Side-chain replacements in a minibinder against Cas2

The site on the CRISPR-associated endoribonuclease Cas2 from Leptotrichiaceae poses a problem of mixed chemistry. Exposed isoleucine, methionine and phenylalanine side chains lie near arginines and a glutamate, so a binder has to cover nonpolar surface while accommodating charged groups. The binder here is a 90-residue helical protein.

Target sequence: MRLLVYFDLPVSTKLERKQAQDFRKNLLSEGFIMMQFSCYSRFCRNDAESSKYFNRVKKLSNKLSGGEVRILKITNKQYENMLILVKEPKLSEIKLSKNPLVIF

Starting binder sequence: SELKQLTNEAAFYLKRQDEFIERGEATPEEAAENRANQLANVFQFKDDPDFKKALERVLKVLNELDKAHGGKSKAIKKLKRKVEEGLKSN

Computed backbone of the complex, before any changes:
Amino acid sequence: MRLLVYFDLPVSTKLERKQAQDFRKNLLSEGFIMMQFSCYSRFCRNDAESSKYFNRVKKLSNKLSGGEVRILKITNKQYENMLILVKEPKLSEIKLSKNPLVIF
Amino acid sequence: SELKQLTNEAAFYLKRQDEFIERGEATPEEAAENRANQLANVFQFKDDPDFKKALERVLKVLNELDKAHGGKSKAIKKLKRKVEEGLKSN
């Protein structure tokens, strides 16, 4: 199971910027991986773990005074089948796939 | 295996922290902490037969990150110690 968290948070005020920074930091501390600036994923071993972290994200979102947070549970197969579409390949993406930073 | 997929994924996305730094939303120290948190996901797989091999690979990445962060990250050093302990066990 994977949890996807996708959000759009206001950053016009100092308070809003602080809330957005804290939300992102807290997702990472809960074991989410930052796929994109506002798109995070978490591996969950089973439905109990996915429900636990689903509720934790809901709790974290209560600290936000505005914006929108979307949470989706998907299968590992659905996650693996994700298409990454770009107009031009990023050099960093190519380098990472062949770089010693790739594990295994 | 899920270990291999998750570990490669965590390493692949380490560069995303540069976006936080560039936008002024994380200090270099906070980015290092975030990177350590992503790599720590390997410990979800303590029972995997490839767990120690994954720890060896994670340690190589941590050494590179430690150098990239100027040796100043307590979070990276703390995770390196945990990985080294995991490699010495059994």
């Amino acid at each position: 199971m994977r949890l996807l968290v996708y959000f759009d948070l206001p950053v016009s005020t100092k308070l809003e910027r602080k809330q957005a920074q804290d939300f992102r930091k807290n997702l990472l501390s809960e074991g989410f991986i930052m796929m994109q600036f506002s798109c995070y994923s978490r591996f969950c071993r089973n439905d109990a773990e996915s429900s636990k972290y689903f509720n934790r994200v809901k709790k974290l979102s209560n600290k936000l005074s505005g914006g929108e947070v979307r949470i989706l549970k998907i299968t590992n197969k659905q996650y693996e089948n994700m298409l990454i579409l770009v107009k031009e390949p990023k050099l960093s993406e190519i380098k990472l796939s062949k770089n010693p930073l790739v594990i295994f | 295996s899920e270990l291999k997929q998750l570990t490669n994924e965590a390493a692949f996305y380490l560069k995303r922290q540069d976006e936080f730094i560039e936008r002024g939303e994380a200090t270099p120290e906070e980015a290092a902490e975030n990177r350590a948190n992503q790599l720590a996901n390997v410990f979800q797989f303590k029972d995997d037969p490839d767990f120690k091999k994954a720890l060896e690979r994670v340690l190589k990445v941590l050494n590179e990150l430690d150098k990239a962060h100027g040796g100043k990250s307590k979070a990276i050093k703390k995770l390196k110690r945990k990985v080294e302990e995991g490699l010495k066990s059994n």

All structures and outcomes are computer predictions, untested by experiment. Each step is compared with the parent sequence, the best design up to that point. Residues belong to the binder unless marked as the target's.

Step 1. With p.Leu3Phe, p.Phe12Asp and p.Ala54Phe, the design scores far below the parent sequence. In the parent, Leu3 rests against target Phe104, Ala54 grazes it and Phe12 has no consistent target contact. The variant cannot be placed reliably on the target. Two added rings might crowd target Phe104, but the cause is unresolved.

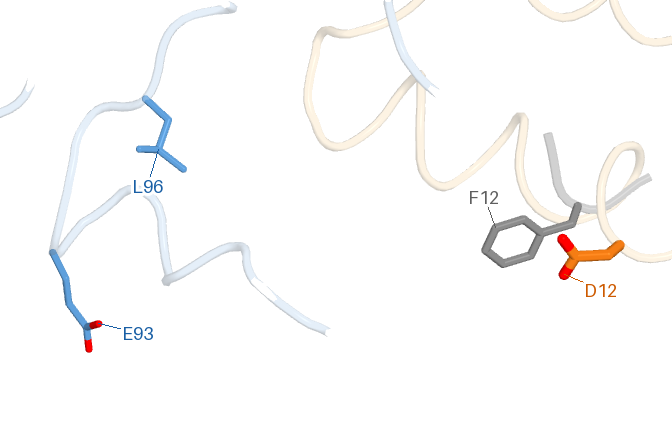
p.Phe12Asp near target Glu93 and Leu96, with the old side chain gray, the new one orange and target residues blue. Only one of the repeated predictions is pictured each time, with dashes for its possible hydrogen bonds; the text counts only contacts that most of the models share.

Step 2. The combination of p.Tyr13Asp, p.Arg16His and p.Ala54Val scores far below the parent sequence. Originally Tyr13 lies against target Met35, Arg16 brushes that methionine and Ala54 brushes target Phe104. No dependable complex is predicted afterwards. Aspartate is a poor partner for methionine, which may contribute, although its effect is not isolated.

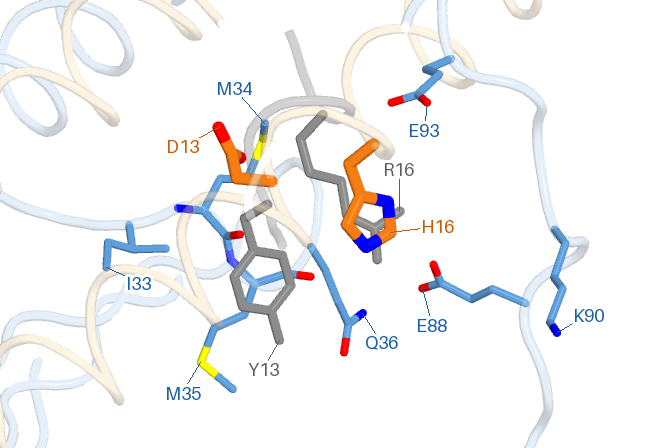
p.Tyr13Asp and p.Arg16His with target Ile33, Met34, Met35 and Gln36.

Step 3. Introducing p.Glu2Val, p.Gln38Leu and p.Ala68Leu gives a design that scores far above the parent sequence. Glu2, in the first helix, hydrogen-bonds to target Asn76 but sits near the like charge of target Glu80. Val2 instead meets target Phe43 as the binder repositions. In the second helix, Leu38 takes over the glutamine's contact with target Ile33, while position 68 has no regular contact in either form. Less repulsion and a better nonpolar match plausibly help, but their shares are unknown. All three replacements are carried forward.

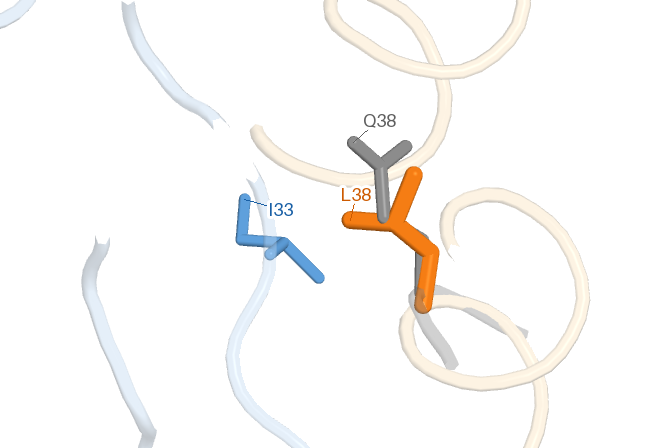
p.Gln38Leu beside target Ile33, with the old binder superimposed on the new pose.

Step 4. A variant carrying p.Tyr13Ala, p.Glu25Lys and p.Leu39Met scores about level with the parent sequence, which is retained. Ala13 gives up the tyrosine's contacts with target Ile33 and Met35, and Met39 loses a marginal contact with target Ile103 and Phe104. In the loop, Lys25 still lies against target Phe37 but lacks the backbone hydrogen bond to target Arg24. The binder shifts, and new contacts, including Asn41 with target Phe43, may offset the losses.

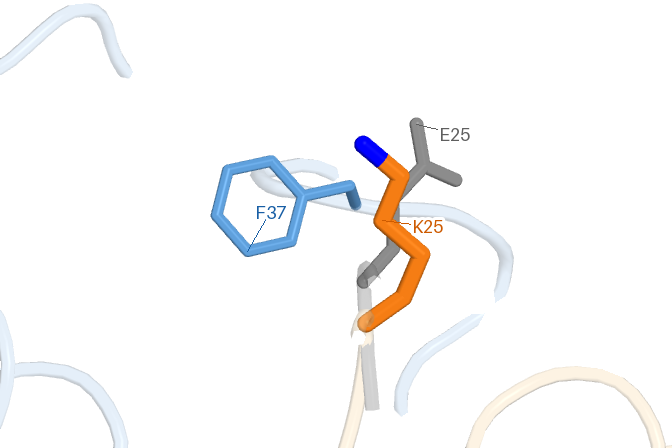
p.Glu25Lys beside target Phe37.

Step 5. Together, p.Leu6Phe, p.Leu39Arg and p.Asn41Glu score far below the parent sequence. Leu6 packs against target Phe43 and Phe104, whereas Phe6 meets target Arg2, and Arg39 loses the leucine's faint contact. Glu41, replacing a lightly engaged asparagine, contacts target Ile33 and Phe43 and forms a salt bridge with target Arg2. In the shifted complex, Glu9 loses its own bridge to that arginine. The new ion pair may be a poor exchange for the old one and the Leu6 packing.

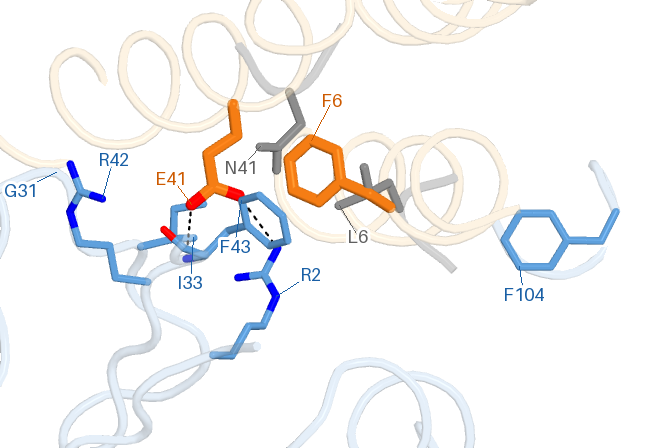
p.Asn41Glu and p.Leu6Phe with target Arg2, Ile33, Phe43 and Phe104.

Step 6. The pair p.Gln5Asn and p.Glu25Gln scores above the parent sequence. Gln5 hydrogen-bonds to target Glu80 and the backbone of target Asn76, and the shorter Asn5 keeps only the Glu80 interaction. Gln25 stays against target Phe37 without the backbone bond to target Arg24. As the binder moves, Glu33 gains a hydrogen bond to the backbone of target Ser29 and Phe45 reaches target Phe43. Since the replaced positions themselves lose contacts, the benefit may lie in the new seating. Both replacements are carried forward.

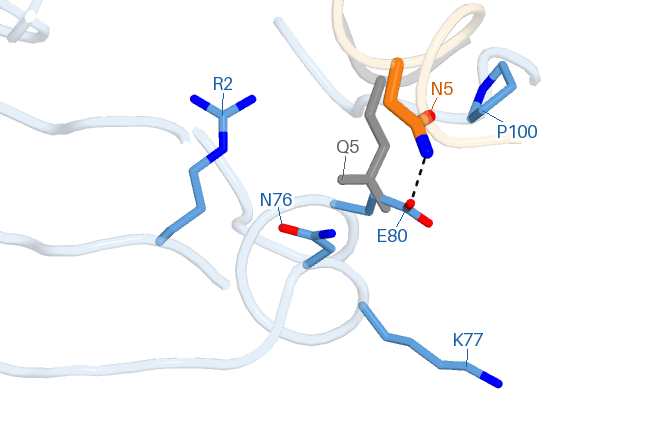
p.Gln5Asn near target Asn76 and Glu80.

Step 7. With p.Asn5Gln, p.Phe20Tyr and p.Ile21Ala, the variant scores far below the parent sequence. The parent has Asn5 bonded to target Glu80, Phe20 against target Met34 and Gln36, and Ile21 without a lasting target contact. The variant's position on the target is uncertain. Gln5 was compatible with earlier complexes, so the added hydroxyl at 20 or lost bulk at 21 is the likelier cause.

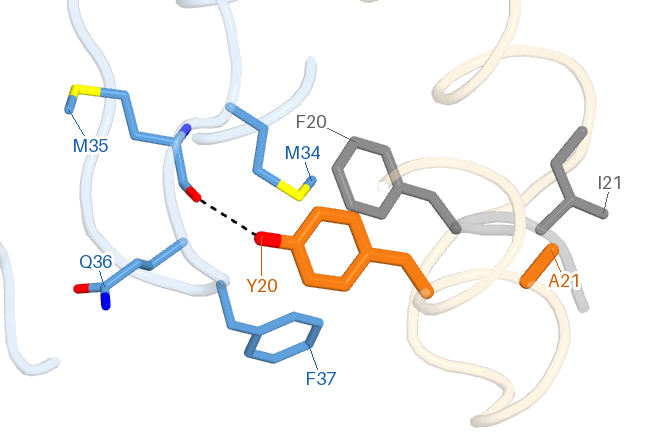
p.Phe20Tyr and p.Ile21Ala with target Met34, Met35, Gln36 and Phe37.

Step 8. After p.Asn5Glu and p.Glu33Arg, the design scores about the same as the parent sequence and is not adopted. Glu5 still touches target Glu80, but a like-charge approach takes the place of the hydrogen bond. Arg33 remains against target Leu28 without the bond to the backbone of target Ser29. Neither hydrogen bond appears essential.

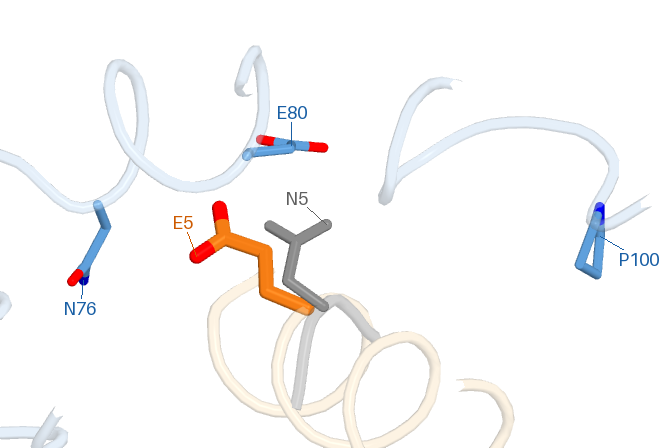
p.Asn5Glu near target Asn76 and Glu80.

Step 9. The set p.Tyr13Gly, p.Ala26Pro and p.Glu30Met scores below the parent sequence. Gly13 loses the contacts with target Ile33 and Met35, while Pro26 meets target Met34 more fully than alanine does. Met30 lies along target Arg24, Lys25 and Leu28 but cannot reproduce the salt bridge from Glu30 to target Arg24, and the binder shifts. Given the neutral result with Ala13 in step 4, the missing ion pair or glycine's tendency to loosen a helix may matter more than the missing ring.

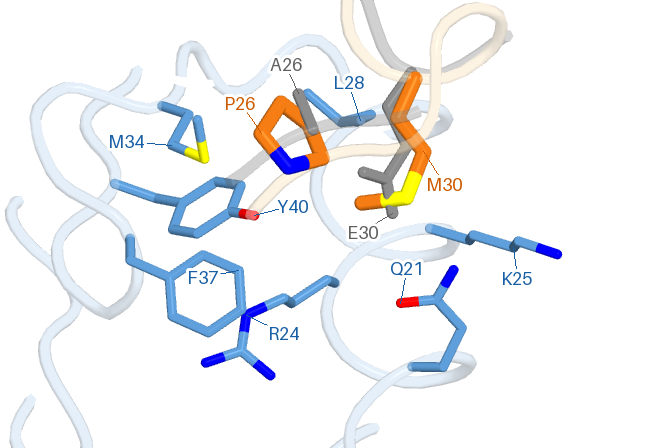
p.Glu30Met and p.Ala26Pro with target Arg24, Lys25, Leu28 and Met34.

Step 10. Combining p.Leu6Tyr, p.Glu30Asn and p.Gln44Glu yields a design that scores far below the parent sequence. Tyr6 leaves target Phe43 and only skims target Phe104. Asn30 keeps the contact with target Leu28 but not the bridge to target Arg24. Glu44 retains the glutamine's packing against target Phe43 and Arg45 and adds a salt bridge to that arginine. This apparently cannot compensate for a shift that also takes Val2 off target Phe43, and Glu9 and Tyr13 off target Ile33.

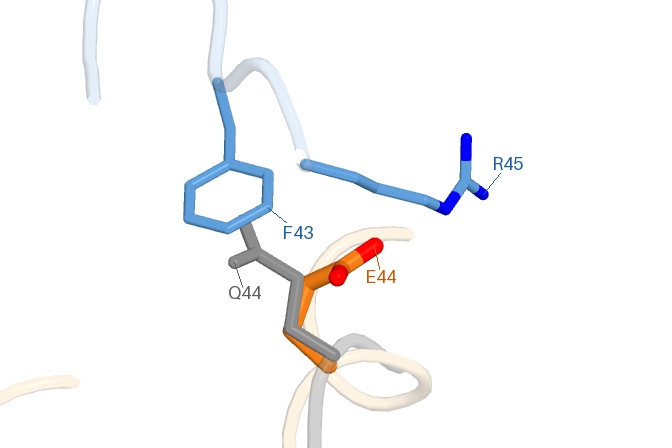
p.Gln44Glu with target Phe43 and Arg45, the old binder superimposed on the new pose.

Step 11. The replacements p.Leu6Tyr, p.Leu38Ile and p.Phe45Leu together score far below the parent sequence. Ile38 and Leu45 keep their predecessors' partners, target Ile33 and Phe43 respectively, but Tyr6 trades target Phe43 for target Arg2. Glu9 also parts from target Ile33, and Gln44 from target Phe43. As in steps 5 and 10, a ring at position 6 fails to reproduce the leucine's packing, suggesting a poor fit there.

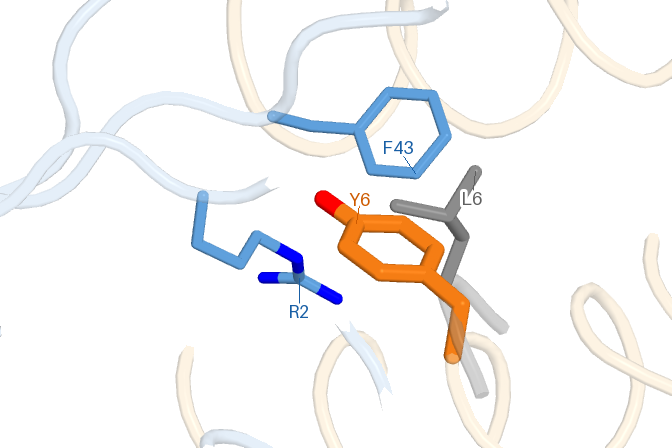
p.Leu6Tyr with target Arg2 and Phe43.

Step 12. A design with p.Lys4Asp and p.Glu9Met scores far below the parent sequence. Lys4 has no regular target partner, whereas Glu9 forms a salt bridge with target Arg2, hydrogen-bonds to target Tyr79 and packs against target Ile33 and Tyr79. The prediction gives no trustworthy arrangement for the variant. Methionine lacks the carboxylate behind both polar interactions, making it the more likely cause.

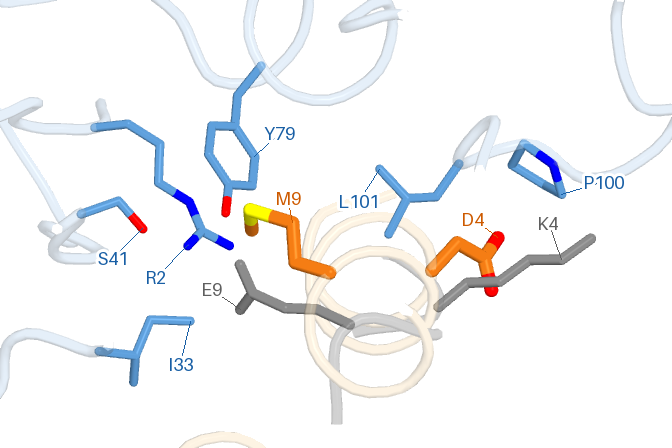
p.Glu9Met and p.Lys4Asp with target Arg2, Ile33 and Tyr79, the variant superimposed on the parent's pose.

Step 13. With p.Glu9Leu, p.Gln25Ile and p.Phe45Ile, the design scores far below the parent sequence. Ile25 and Ile45 preserve the contacts with target Phe37 and Phe43 respectively. Leu9 still touches target Tyr79 but loses the hydrogen bond, the bridge to target Arg2 and the contact with target Ile33. The binder moves, also breaking the bridge from Glu30 to target Arg24. Nonpolar packing seems an inadequate substitute for the polar interactions at position 9.

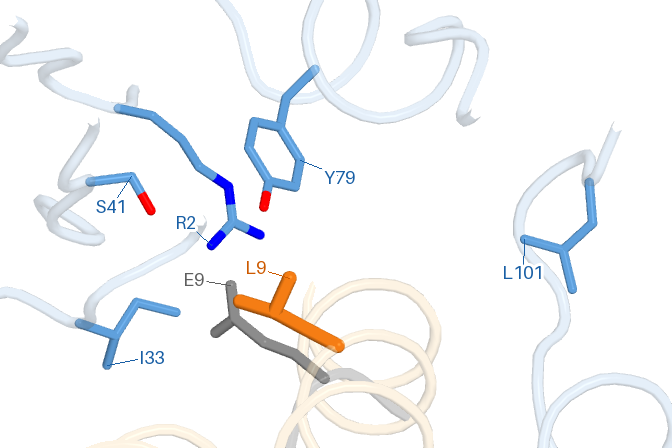
p.Glu9Leu with target Arg2, Ile33 and Tyr79.

Step 14. The variant bearing p.Asn5Tyr, p.Glu9Asp and p.Leu38Gln scores far below the parent sequence. These positions engage target Glu80, Arg2 with Tyr79, and Ile33 respectively in the parent, but the new complex is too uncertain to interpret. Aspartate keeps the charge yet is one methylene shorter and may not reach. The bulkier Tyr5 and polar Gln38 could also contribute.

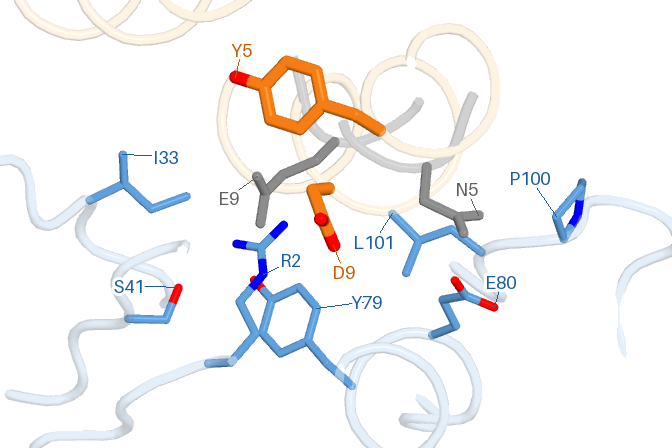
p.Glu9Asp and p.Asn5Tyr with target Arg2, Tyr79 and Glu80, the variant superimposed on the parent's pose.

Step 15. Applied together, p.Lys4Met, p.Tyr13Met and p.Gln25Val score below the parent sequence. Position 4 remains without a consistent contact, and Val25 adds target Met34 to the existing contact with target Phe37. Met13 keeps target Met35 but loses target Ile33, as does Glu9. Thinner coverage of that isoleucine may contribute, although the tolerance of Ala13 in step 4 leaves the explanation incomplete.

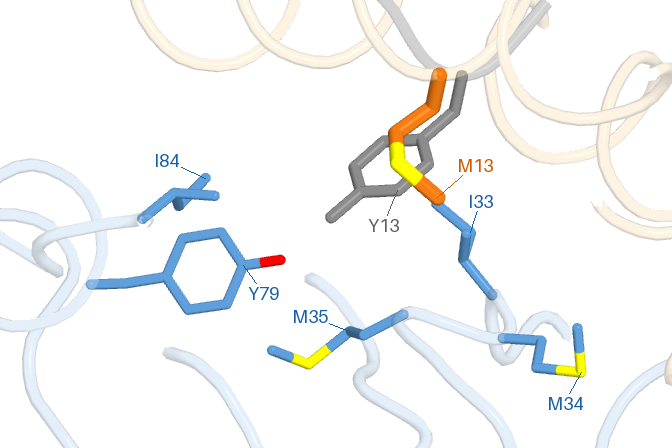
p.Tyr13Met with target Ile33, Met34 and Met35.

Step 16. The pair p.Glu9Leu and p.Leu38Thr scores far below the parent sequence. Both original side chains pack against target Ile33, and Glu9 also engages target Arg2 and Tyr79. No reliable binding mode emerges for the variant. Removing the carboxylate and putting a smaller, more polar residue at 38 could each be responsible.

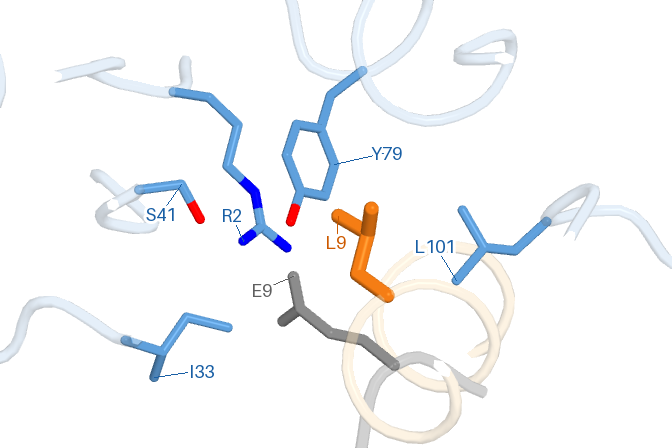
p.Glu9Leu with target Arg2, Ile33 and Tyr79, the variant superimposed on the parent's pose.

The best design overall comes from step 6 and carries p.Glu2Val, p.Gln5Asn, p.Glu25Gln, p.Gln38Leu and p.Ala68Leu. It scores far above the starting design, and its interface is predicted with confidence.

Final binder sequence: SVLKNLTNEAAFYLKRQDEFIERGQATPEEAAENRANLLANVFQFKDDPDFKKALERVLKVLNELDKLHGGKSKAIKKLKRKVEEGLKSN

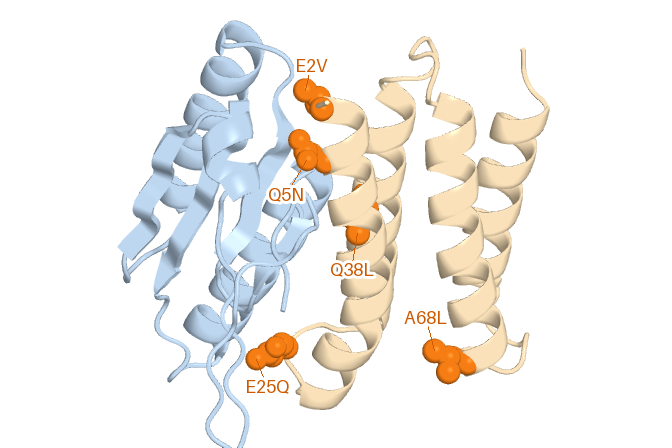
The whole final complex, with the target pale blue, the binder pale orange and side chains that differ from the start as orange spheres.

The predictions favor a nonpolar center flanked by specific ion pairs, although no replacement is tested alone. Val2, Leu6 and Phe45 gather around target Phe43, supported by Asn41 and Gln44. Leu38 covers target Ile33, Tyr13 spans target Ile33 and Met35, and Phe20 meets target Met34 and Gln36. The most consistent preference is for glutamate at position 9, whose charge and length suit target Arg2 and Tyr79. Glu30 pairs with target Arg24, and Asn34 and Asn37 supply amides that hydrogen-bond to the target's backbone.

Positions 5, 13, 25 and 33 tolerate some variation, with neutral amides at 5 and 25 in the best design. The predictions argue against shortening or neutralizing Glu9, aromatic rings at 6, polar or beta-branched residues at 38, smaller side chains at 45 and loss of the acid at 30. They also discourage adding a salt bridge at 41 or 44 when the accompanying changes disturb the packing around target Ile33 and Phe43.